Side-chain replacements in a minibinder against a bacterial purine nucleoside phosphorylase

The surface our binder covers on this bacterial purine nucleoside phosphorylase is a patch of short helices and loops, where tryptophan, leucine and valine lie among several arginines. The binder is a helical protein of 93 residues. All structures and binding changes here come from a computational model, and none is measured.

The target sequence: MHDWHWHDWHGMSYLTCSLLHGFEHGFFTRQFAPRQPADLTLTLAPQARPLHVKQVHGNRVLSTTEVWAAATTAADESGLPQADGGVTTGALEAAWVCSADCVPALIADVATGQVAAVHAGWRGTALEIVPVAIARLQEQGSQLADLRVALGPAIAGEVYQVSTTVAAAVGATVLPEFAERGYAPSADPKPQDPSRDAPEPTGTRLPAESIEAVLEALWTLPTPPLHPDPQPGRVRLDVRRVNQLQLLNLGLLPEQVAIAPYCTFQTPEHFFSYRRERLKQVQWSGIVSH

The starting binder: MSEKDKVFEKLAKALKEFLIENGYGSKVPKVLFLASVFYYLPDEDYDFLLDSLDDEEFFQFIVELFIEVMSAKGIRDPELYEKFRKRMREVAQ

Here is the predicted structure of the unmutated complex.
């Protein structure tokens, strides 16, 4: 169990996690809007250089070196490279992501001092973006035992309705029989119509029996990442629990992963929620390297 | 039938051809299926993102989505990715 602490900054609150102690970090709230990473970095570490990316719900994680090299030709916001996370390469670098229901993950390496910030919605989670960020840190010398991961405020599984197709695509990532091994070539060569036109009628691009099999397997997990939904073809998905399971399967111990006890949808006094309000308003989460 | 959908389908056909040419024909069904799930499945949060992209941003988004799906399905080869980016640019022109 990890403690989560509210901090006051000039009457505005932000959240920190004890698992990341020793690193300046924060999961900021709606109270800080419309501040951007440059201003928020002044709150955490005035000498740190901020980094953020143009988030596109993918699994790319760029180093601070890559982001700053790519941004040299751009004149405006559209000049940021497209990614959904950043990994630091030097000291006093502040990695930032924004969210409004998607999971903000902050990662620290207590041995190297390098950190990462990751935006993990259901698409990024299905593409295993947090493991990708960890792989980027490992390329810089990080060891799994030295990592600490805090999964911040996000929409809770109890209220996050999705299609069974989305839940299966995301949930398969944590099931051994469906992960990369389950991708092994089928005995049946069947891509006779993969260019089959775009609009699919009932929203399932996975075979229906595969969706059912994945969901049945997910329901058998300890603390399943699912909750029932009364609407046919729907289920409720716990994206933070899926990310936690991906990390445990990668080899992190439970004590290396923390989940914030806050739902952005159910906590409007602190957080914007896209599912609740349908507005382009976000909060930022960031962490500073040593 | 949007113009963006037409771009997606053109690039998806090119992705299929590219995977076959490079010895990944057996992975075509899973790669195209997952990419199509991400592109076509209705999701209000996602629709706002797509609406915000201009033509060049959209092209880059699709190309990188395909690379991300290839990676998720076990095709992890940075040299192949650069070859793929060049192919997609040629197809888009």
């Amino acid at each position: 169990m990890h403690d989560w602490h509210w901090h006051d900054w000039h009457g505005m609150s932000y959240l920190t996690c004890s698992l990341l102690h020793g690193f300046e970090h924060g999961f900021f709230t709606r109270q800080f809007a419309p501040r951007q990473p440059a201003d928020l970095t002044l709150t955490l570490a005035p000498q740190a250089r901020p980094l953020h990316v143009k988030q596109v719900h993918g699994n790319r994680v760029l180093s601070t070196t890559e982001v700053w090299a790519a941004a040299t030709t751009a004149a405006d916001e559209s000049g940021l490279p497209q990614a959904d996370g950043g990994v630091t390469t030097g000291a006093l670098e502040a990695a930032w992501v924004c969210s409004a229901d998607c999971v903000p993950a902050l990662i620290a390496d207590v041995a190297t001092g390098q950190v990462a910030a990751v935006h993990a919605g259901w698409r990024g989670t299905a593409l295993e973006i947090v493991p990708v960020a960890i792989a980027r840190l490992q390329e810089q010398g990080s060891q799994l035992a030295d990592l600490r991961v805090a999964l911040g405020p996000a929409i809770a599984g109890e209220v996050y309705q999705v299609s069974t197709t989305v839940a299966a695509a995301v949930g398969a990532t944590v099931l051994p029989e469906f992960a990369e091994r389950g991708y092994a070539p089928s005995a049946d060569p069947k891509p006779q119509d993969p260019s089959r036109d775009a609009p699919e009628p009932t929203g399932t691009r996975l075979p229906a029996e595969s969706i059912e099999a994945v969901l049945e397997a997910l329901w058998t997990l300890p603390t399943p990442p699912l909750h029932p939904d009364p609407q046919p073809g729907r289920v409720r998905l716990d994206v933070r629990r899926v990310n936690q399971l991906q990390l445990l399967n990668l080899g992190l111990l439970p004590e290396q992963v923390a989940i914030a006890p806050y739902c952005t949808f159910q906590t409007p006094e602190h957080f914007f929620s896209y599912r609740r309000e349908r507005l382009k308003q976000v909060q930022w989460s960031g962490i500073v390297s040593h | 039938m949007s113009e963006k959908d037409k771009v997606f389908e053109k690039l998806a056909k090119a992705l299929k051809e590219f995977l076959i040419e490079n010895g990944y024909g057996s992975k075509v069904p899973k790669v195209l299926f997952l990419a199509s799930v991400f592109y076509y499945l209705p999701d209000e949060d996602y629709d706002f993102l797509l609406d915000s992209l201009d033509d060049e941003e959209f092209f880059q988004f699709i190309v990188e989505l395909f690379i991300e799906v290839m990676s998720a399905k076990g095709i992890r080869d940075p040299e192949l990715y650069e070859k793929f980016r060049k192919r997609m640019r040629e197809v888009a022109q």

Each step makes two replacements in the parent, meaning the best binder so far.

We begin with Tyr40→Met in helix 2 and Leu49→Tyr in helix 3. Tyr40 has no steady target contact, while Leu49 rests against target Val56. The variant is predicted to preserve affinity, and the parent stays. The binder shifts, and its new tyrosine only grazes target Gln82, so the larger ring seems to add nothing useful.

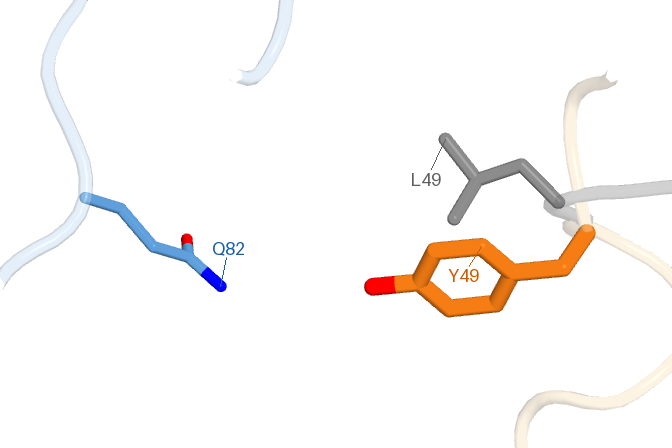
Leu49→Tyr near target Gln82, with the old binder laid onto the new pose, the old side chain gray, the new one orange and target residues blue. Throughout, dashed lines are the polar contacts of just the one model drawn; only those that persist from model to model count as bonds in the text.

Next come Lys30→Leu and Phe33→Val, both in helix 2. The lysine brushes target Gly182, Tyr183 and Ala184, and the phenylalanine lies against target Thr204, Arg205 and Leu206. The pair is a large predicted loss for binding. No reliable pose emerges. Valine may be too short to stand in for the ring, though either replacement could be responsible.

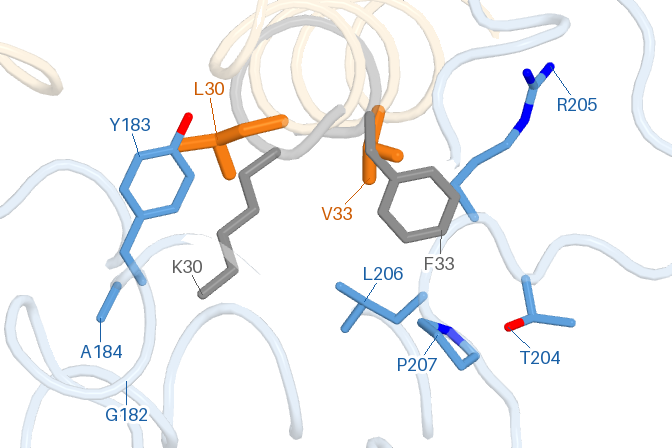
Lys30→Leu and Phe33→Val, laid onto the parent's pose, with target Gly182 to Ala184 and Thr204 to Pro207.

Now we pair Lys30→Ile, at that same lightly touching position, with Phe48→Val in helix 3, where the ring meets target Lys280. In the model, these replacements strongly disfavor binding. The binder cannot be placed with confidence. Both steps that remove Lys30 fare badly, hinting that its charge matters, but each also removes a phenylalanine.

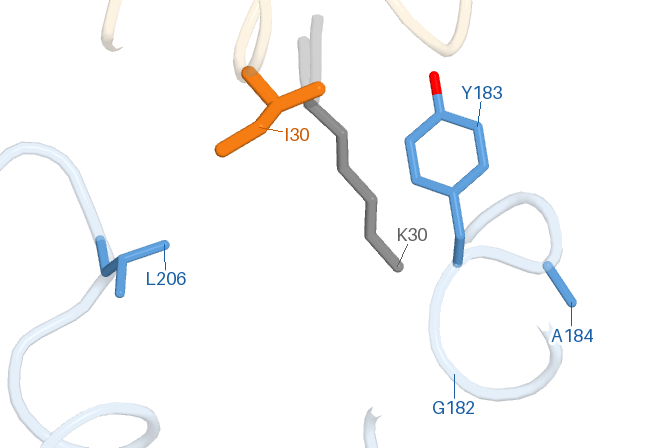
Lys30→Ile, laid onto the parent's pose, with target Gly182, Tyr183, Ala184 and Leu206.

Take Leu32→Tyr in helix 2 with Asp45→Trp in helix 3. The leucine has no steady partner, and the aspartate sits against target Tyr274. Predicted engagement with the target fades sharply. The pose is uncertain, but a bulky tryptophan plausibly suits this arginine-rich neighborhood less than a small acid does.

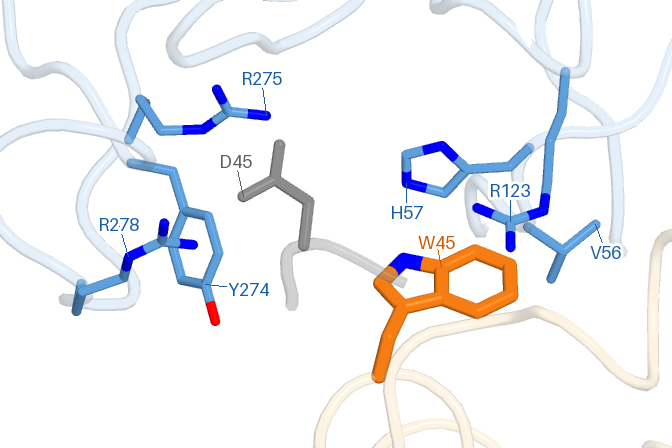
Asp45→Trp, laid onto the parent's pose, with target His57, Arg123, Tyr274, Arg275 and Arg278.

Val28→Asp changes a helix 2 residue without steady target contact, and Ala72→Asn changes a helix 4 residue touching target Leu127. This variant is predicted to lower affinity greatly. There are no dependable contacts to explain why, although both replacements put polar groups where nonpolar ones may be preferred.

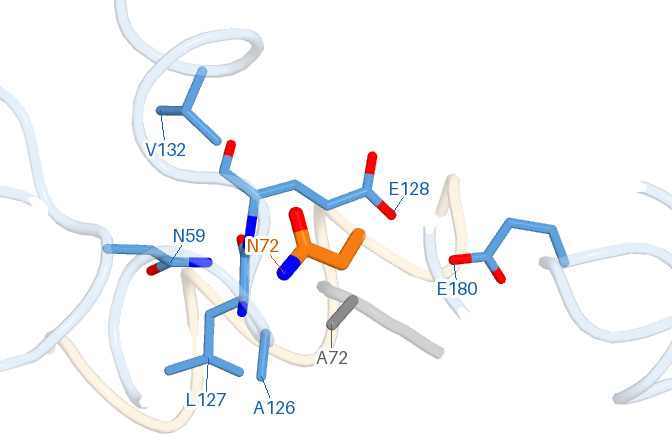
Ala72→Asn, laid onto the parent's pose, with target Asn59, Ala126, Leu127 and Glu128.

We turn to Lys16→Asn in helix 1 and Phe61→Ile in helix 4. Lys16 holds no steady contact, and Phe61 only skims target Val56 and Gln82. Together they are a large computed loss for binding. No pose is trustworthy, and such slight original contacts do not explain the loss.

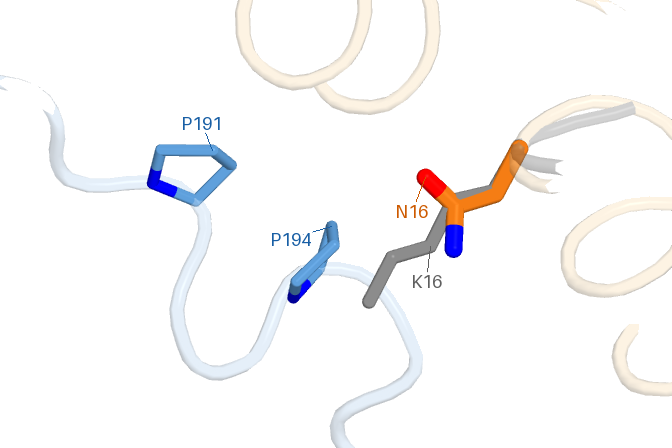
Lys16→Asn, laid onto the parent's pose, with target Pro191 and Pro194.

Now consider Ser26→Gln, at a helix 2 position with no steady partner, and Leu49→Trp, which revisits the contact with target Val56. The pair is predicted to disfavor binding. The binder's placement is unresolved. Neither aromatic tried at position 49 comes with a gain, which suggests that leucine is large enough.

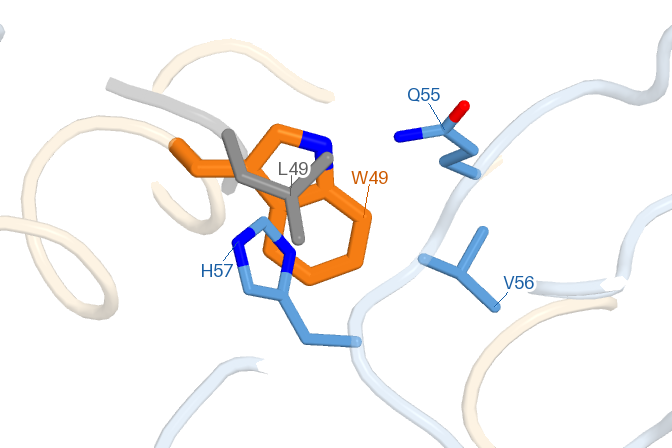
Leu49→Trp with target Gln55, Val56 and His57.

Tyr40→Met returns, this time with Phe48→Leu. Of the old residues, only Phe48 has a steady partner, target Lys280. Modelled engagement likely remains steady, so the starting design is still the parent. The leucine only grazes that lysine, while the pose shifts and binder Glu57 gains a salt bridge to target Lys54, perhaps in compensation.

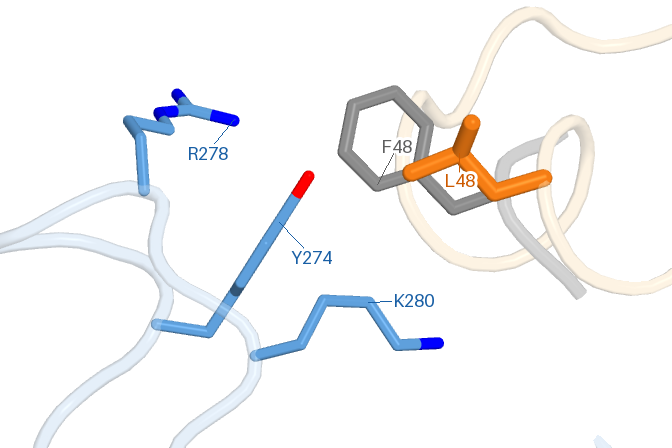
Phe48→Leu with target Tyr274, Arg278 and Lys280.

Next are Phe38→Leu in helix 2 and Asp45→Glu. The phenylalanine lies against target Trp122, Arg123, Ala126 and Leu127, and the aspartate against target Tyr274. This variant is predicted to enhance affinity greatly, and it becomes the parent. Leu38 keeps all those partners except Ala126, along with a backbone hydrogen bond to Arg123, and Glu45 still meets Tyr274. Elsewhere, binder Leu41 gains a backbone hydrogen bond to target Arg123, and binder Glu68 a salt bridge to target Arg60. The smaller leucine may let the binder settle better, but the longer acid could also deserve credit.

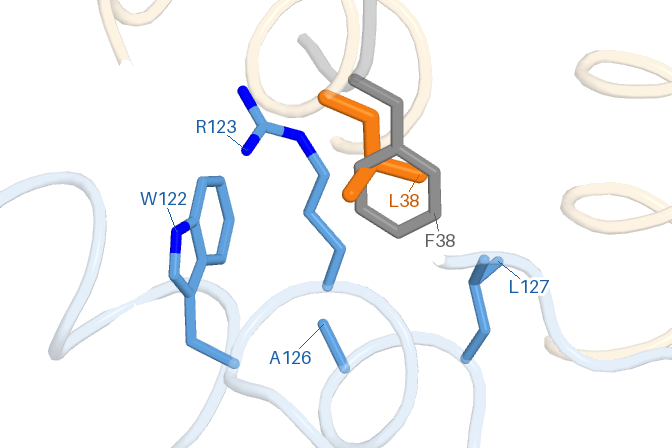
Phe38→Leu with target Trp122, Arg123, Ala126 and Leu127.

On this parent come Glu9→Asp in helix 1 and Asp43→Ile in the loop before helix 3. Glu9 brushes target Thr204, and Asp43 forms a salt bridge with target Arg123. The pair is a large predicted loss for binding. In a shifted pose, Asp9 grazes target Thr202 and Gly203, and Ile43 meets target His57. The salt bridge is gone, as are both bonds gained in the previous step, so the acid at 43 probably anchors this loop.

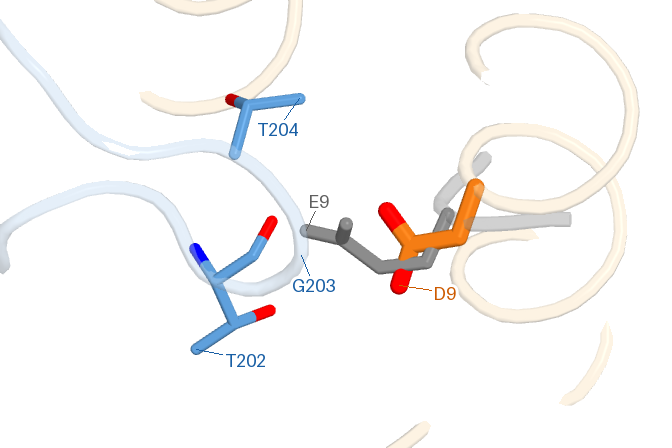
Glu9→Asp with target Thr202, Gly203 and Thr204.

Leu32→Ser now accompanies Tyr46→Glu in helix 3. Here the leucine just reaches target Gly203, and the tyrosine rests on target His57 and Arg123. By computation, the replacements strongly disfavor binding. No convincing pose remains. Even beside an arginine, an acid may be a poor substitute for the ring's broad surface.

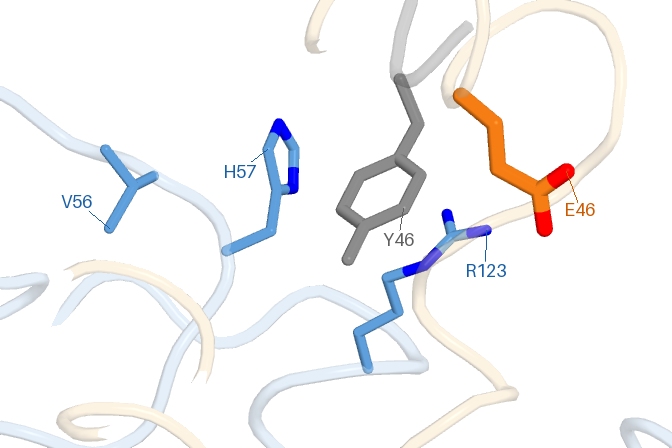
Tyr46→Glu, laid onto the parent's pose, with target Val56, His57 and Arg123.

Then we have Glu44→Leu in helix 3 and Glu68→Tyr in helix 4. Glu44 pairs with target Arg278, while Glu68 hydrogen-bonds to target Asn59 and pairs with target Arg60. Expected engagement fades steeply. Leu44 now touches target Tyr274, and Tyr68 keeps the old neighbors without the polar bonds. Packing alone apparently cannot replace what these acids supply.

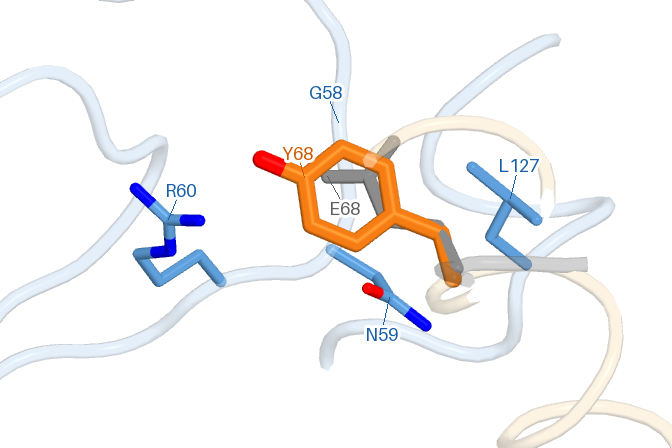
Glu68→Tyr with target Gly58, Asn59, Arg60 and Leu127.

Phe8→Leu alters a helix 1 residue with no steady target contact, and Tyr46→Asn alters the ring lying on target His57 and Arg123. The variant is computed to have much lower affinity. The pose shifts, and Asn46 keeps only Arg123. Two poor results without Tyr46 point to its ring, although neither isolates it.

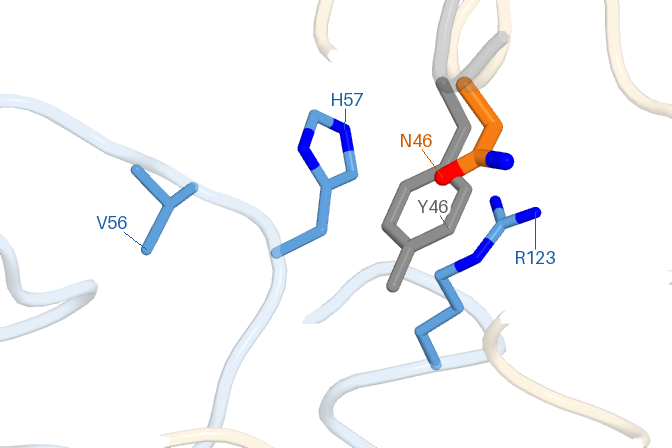
Tyr46→Asn with target Val56, His57 and Arg123.

Next, Leu32→Phe and Ala72→Leu enlarge residues that respectively graze target Gly203 and touch target Leu127. The pair is binding-neutral in the model and is not kept. Phe32 finds no steady partner, while Leu72 reaches target Leu127 and Glu128. The shifted binder gains some polar bonds and loses contacts along helix 4, and these changes may cancel.

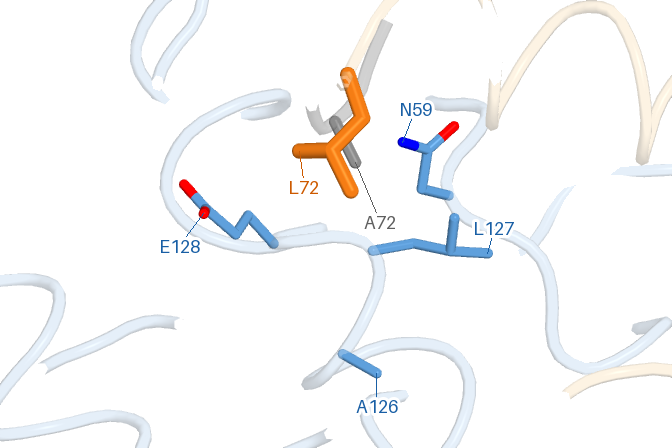
Ala72→Leu with target Asn59, Ala126, Leu127 and Glu128.

We move to Phe48→Glu, with Glu64→Gln in helix 4. In this parent Phe48 has no steady contact, and Glu64 only brushes target Arg60. The replacements are predicted to favor binding, and both are carried forward. Glu48 forms a salt bridge with target Lys280, and Gln64 settles against Arg60, although binder Glu44 and Glu68 lose their salt bridges. Trading an idle ring for a complementary charge is a plausible reason, but the glutamine may contribute too.

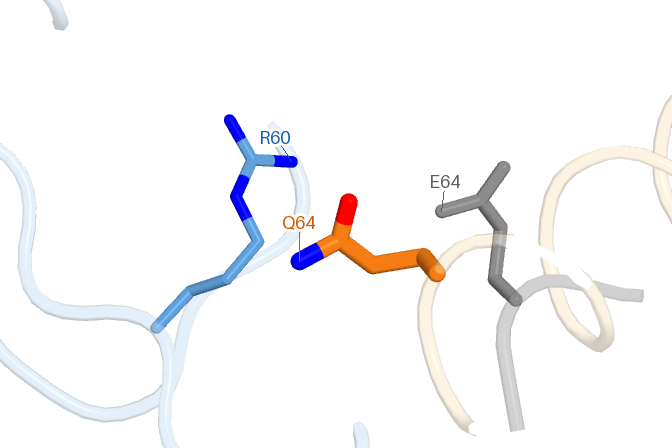
Glu64→Gln with target Arg60.

Now take Ala12→Phe in helix 1 and Leu41→Glu in the loop after helix 2. The alanine has no steady partner, while the leucine touches target Trp122 and Val166 and makes its backbone bond to target Arg123. Predicted engagement intensifies, and this variant becomes the parent. The pose shifts, with Phe12 making no steady contact. Glu41 loses the backbone bond but keeps both packing partners and hydrogen-bonds to target Ser163. Its carbon stem seems to do the leucine's job while its tip adds a polar bond, though an indirect effect of Phe12 remains possible.

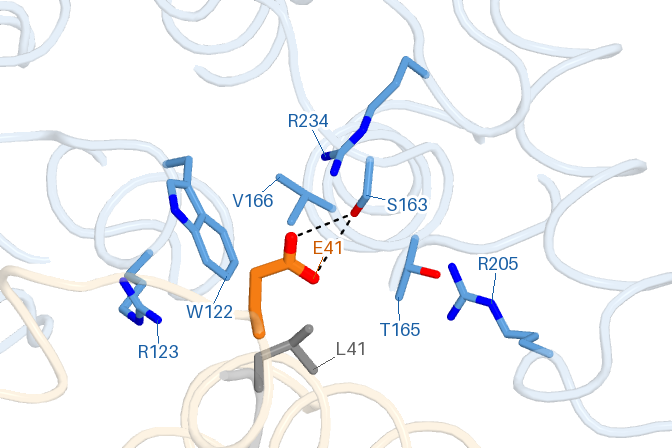
Leu41→Glu with target Trp122, Arg123, Ser163 and Val166.

That design ranks best overall, with predicted binding far better than at the start. It carries Ala12→Phe, Phe38→Leu, Leu41→Glu, Asp45→Glu, Phe48→Glu and Glu64→Gln.

Its sequence: MSEKDKVFEKLFKALKEFLIENGYGSKVPKVLFLASVLYYEPDEEYDELLDSLDDEEFFQFIVQLFIEVMSAKGIRDPELYEKFRKRMREVAQ

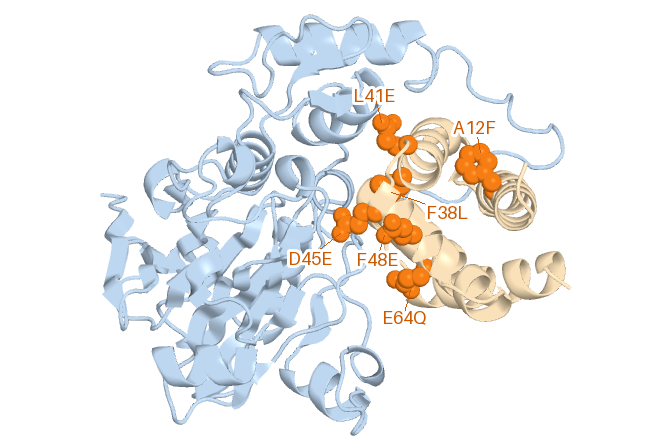
The whole final complex, with the target pale blue, the binder pale orange and side chains that differ from the start as orange spheres.

So what does this target want? The predictions favor a nonpolar center, with binder Phe33 against target Thr165, Ala169, Leu206 and Ile211, binder Val37 and Leu38 on target Trp122, and binder Leu38, Val69 and Ala72 around target Leu127. Beside it, they favor a tyrosine at 46 against target His57 and Arg123, and a leucine at 49 on target Val56.

Around that center, they favor acids on the binder: Glu41 facing target Ser163, Asp43 facing Arg123, Glu45 facing Tyr274, Glu48 facing Lys280 and Glu68 facing Asn59. Binder Gln64 lies on target Arg60, and binder Lys16 and Lys30 end up paired with target Glu200 and Glu180. Since the replacements come in pairs, each individual preference is an inference. With that caution, the predictions argue against hydrophobic replacements for the acids at 43, 45 and 68, against losing the rings at 33, 46 and 61 or those two lysines, and against expecting added bulk alone to improve the fit.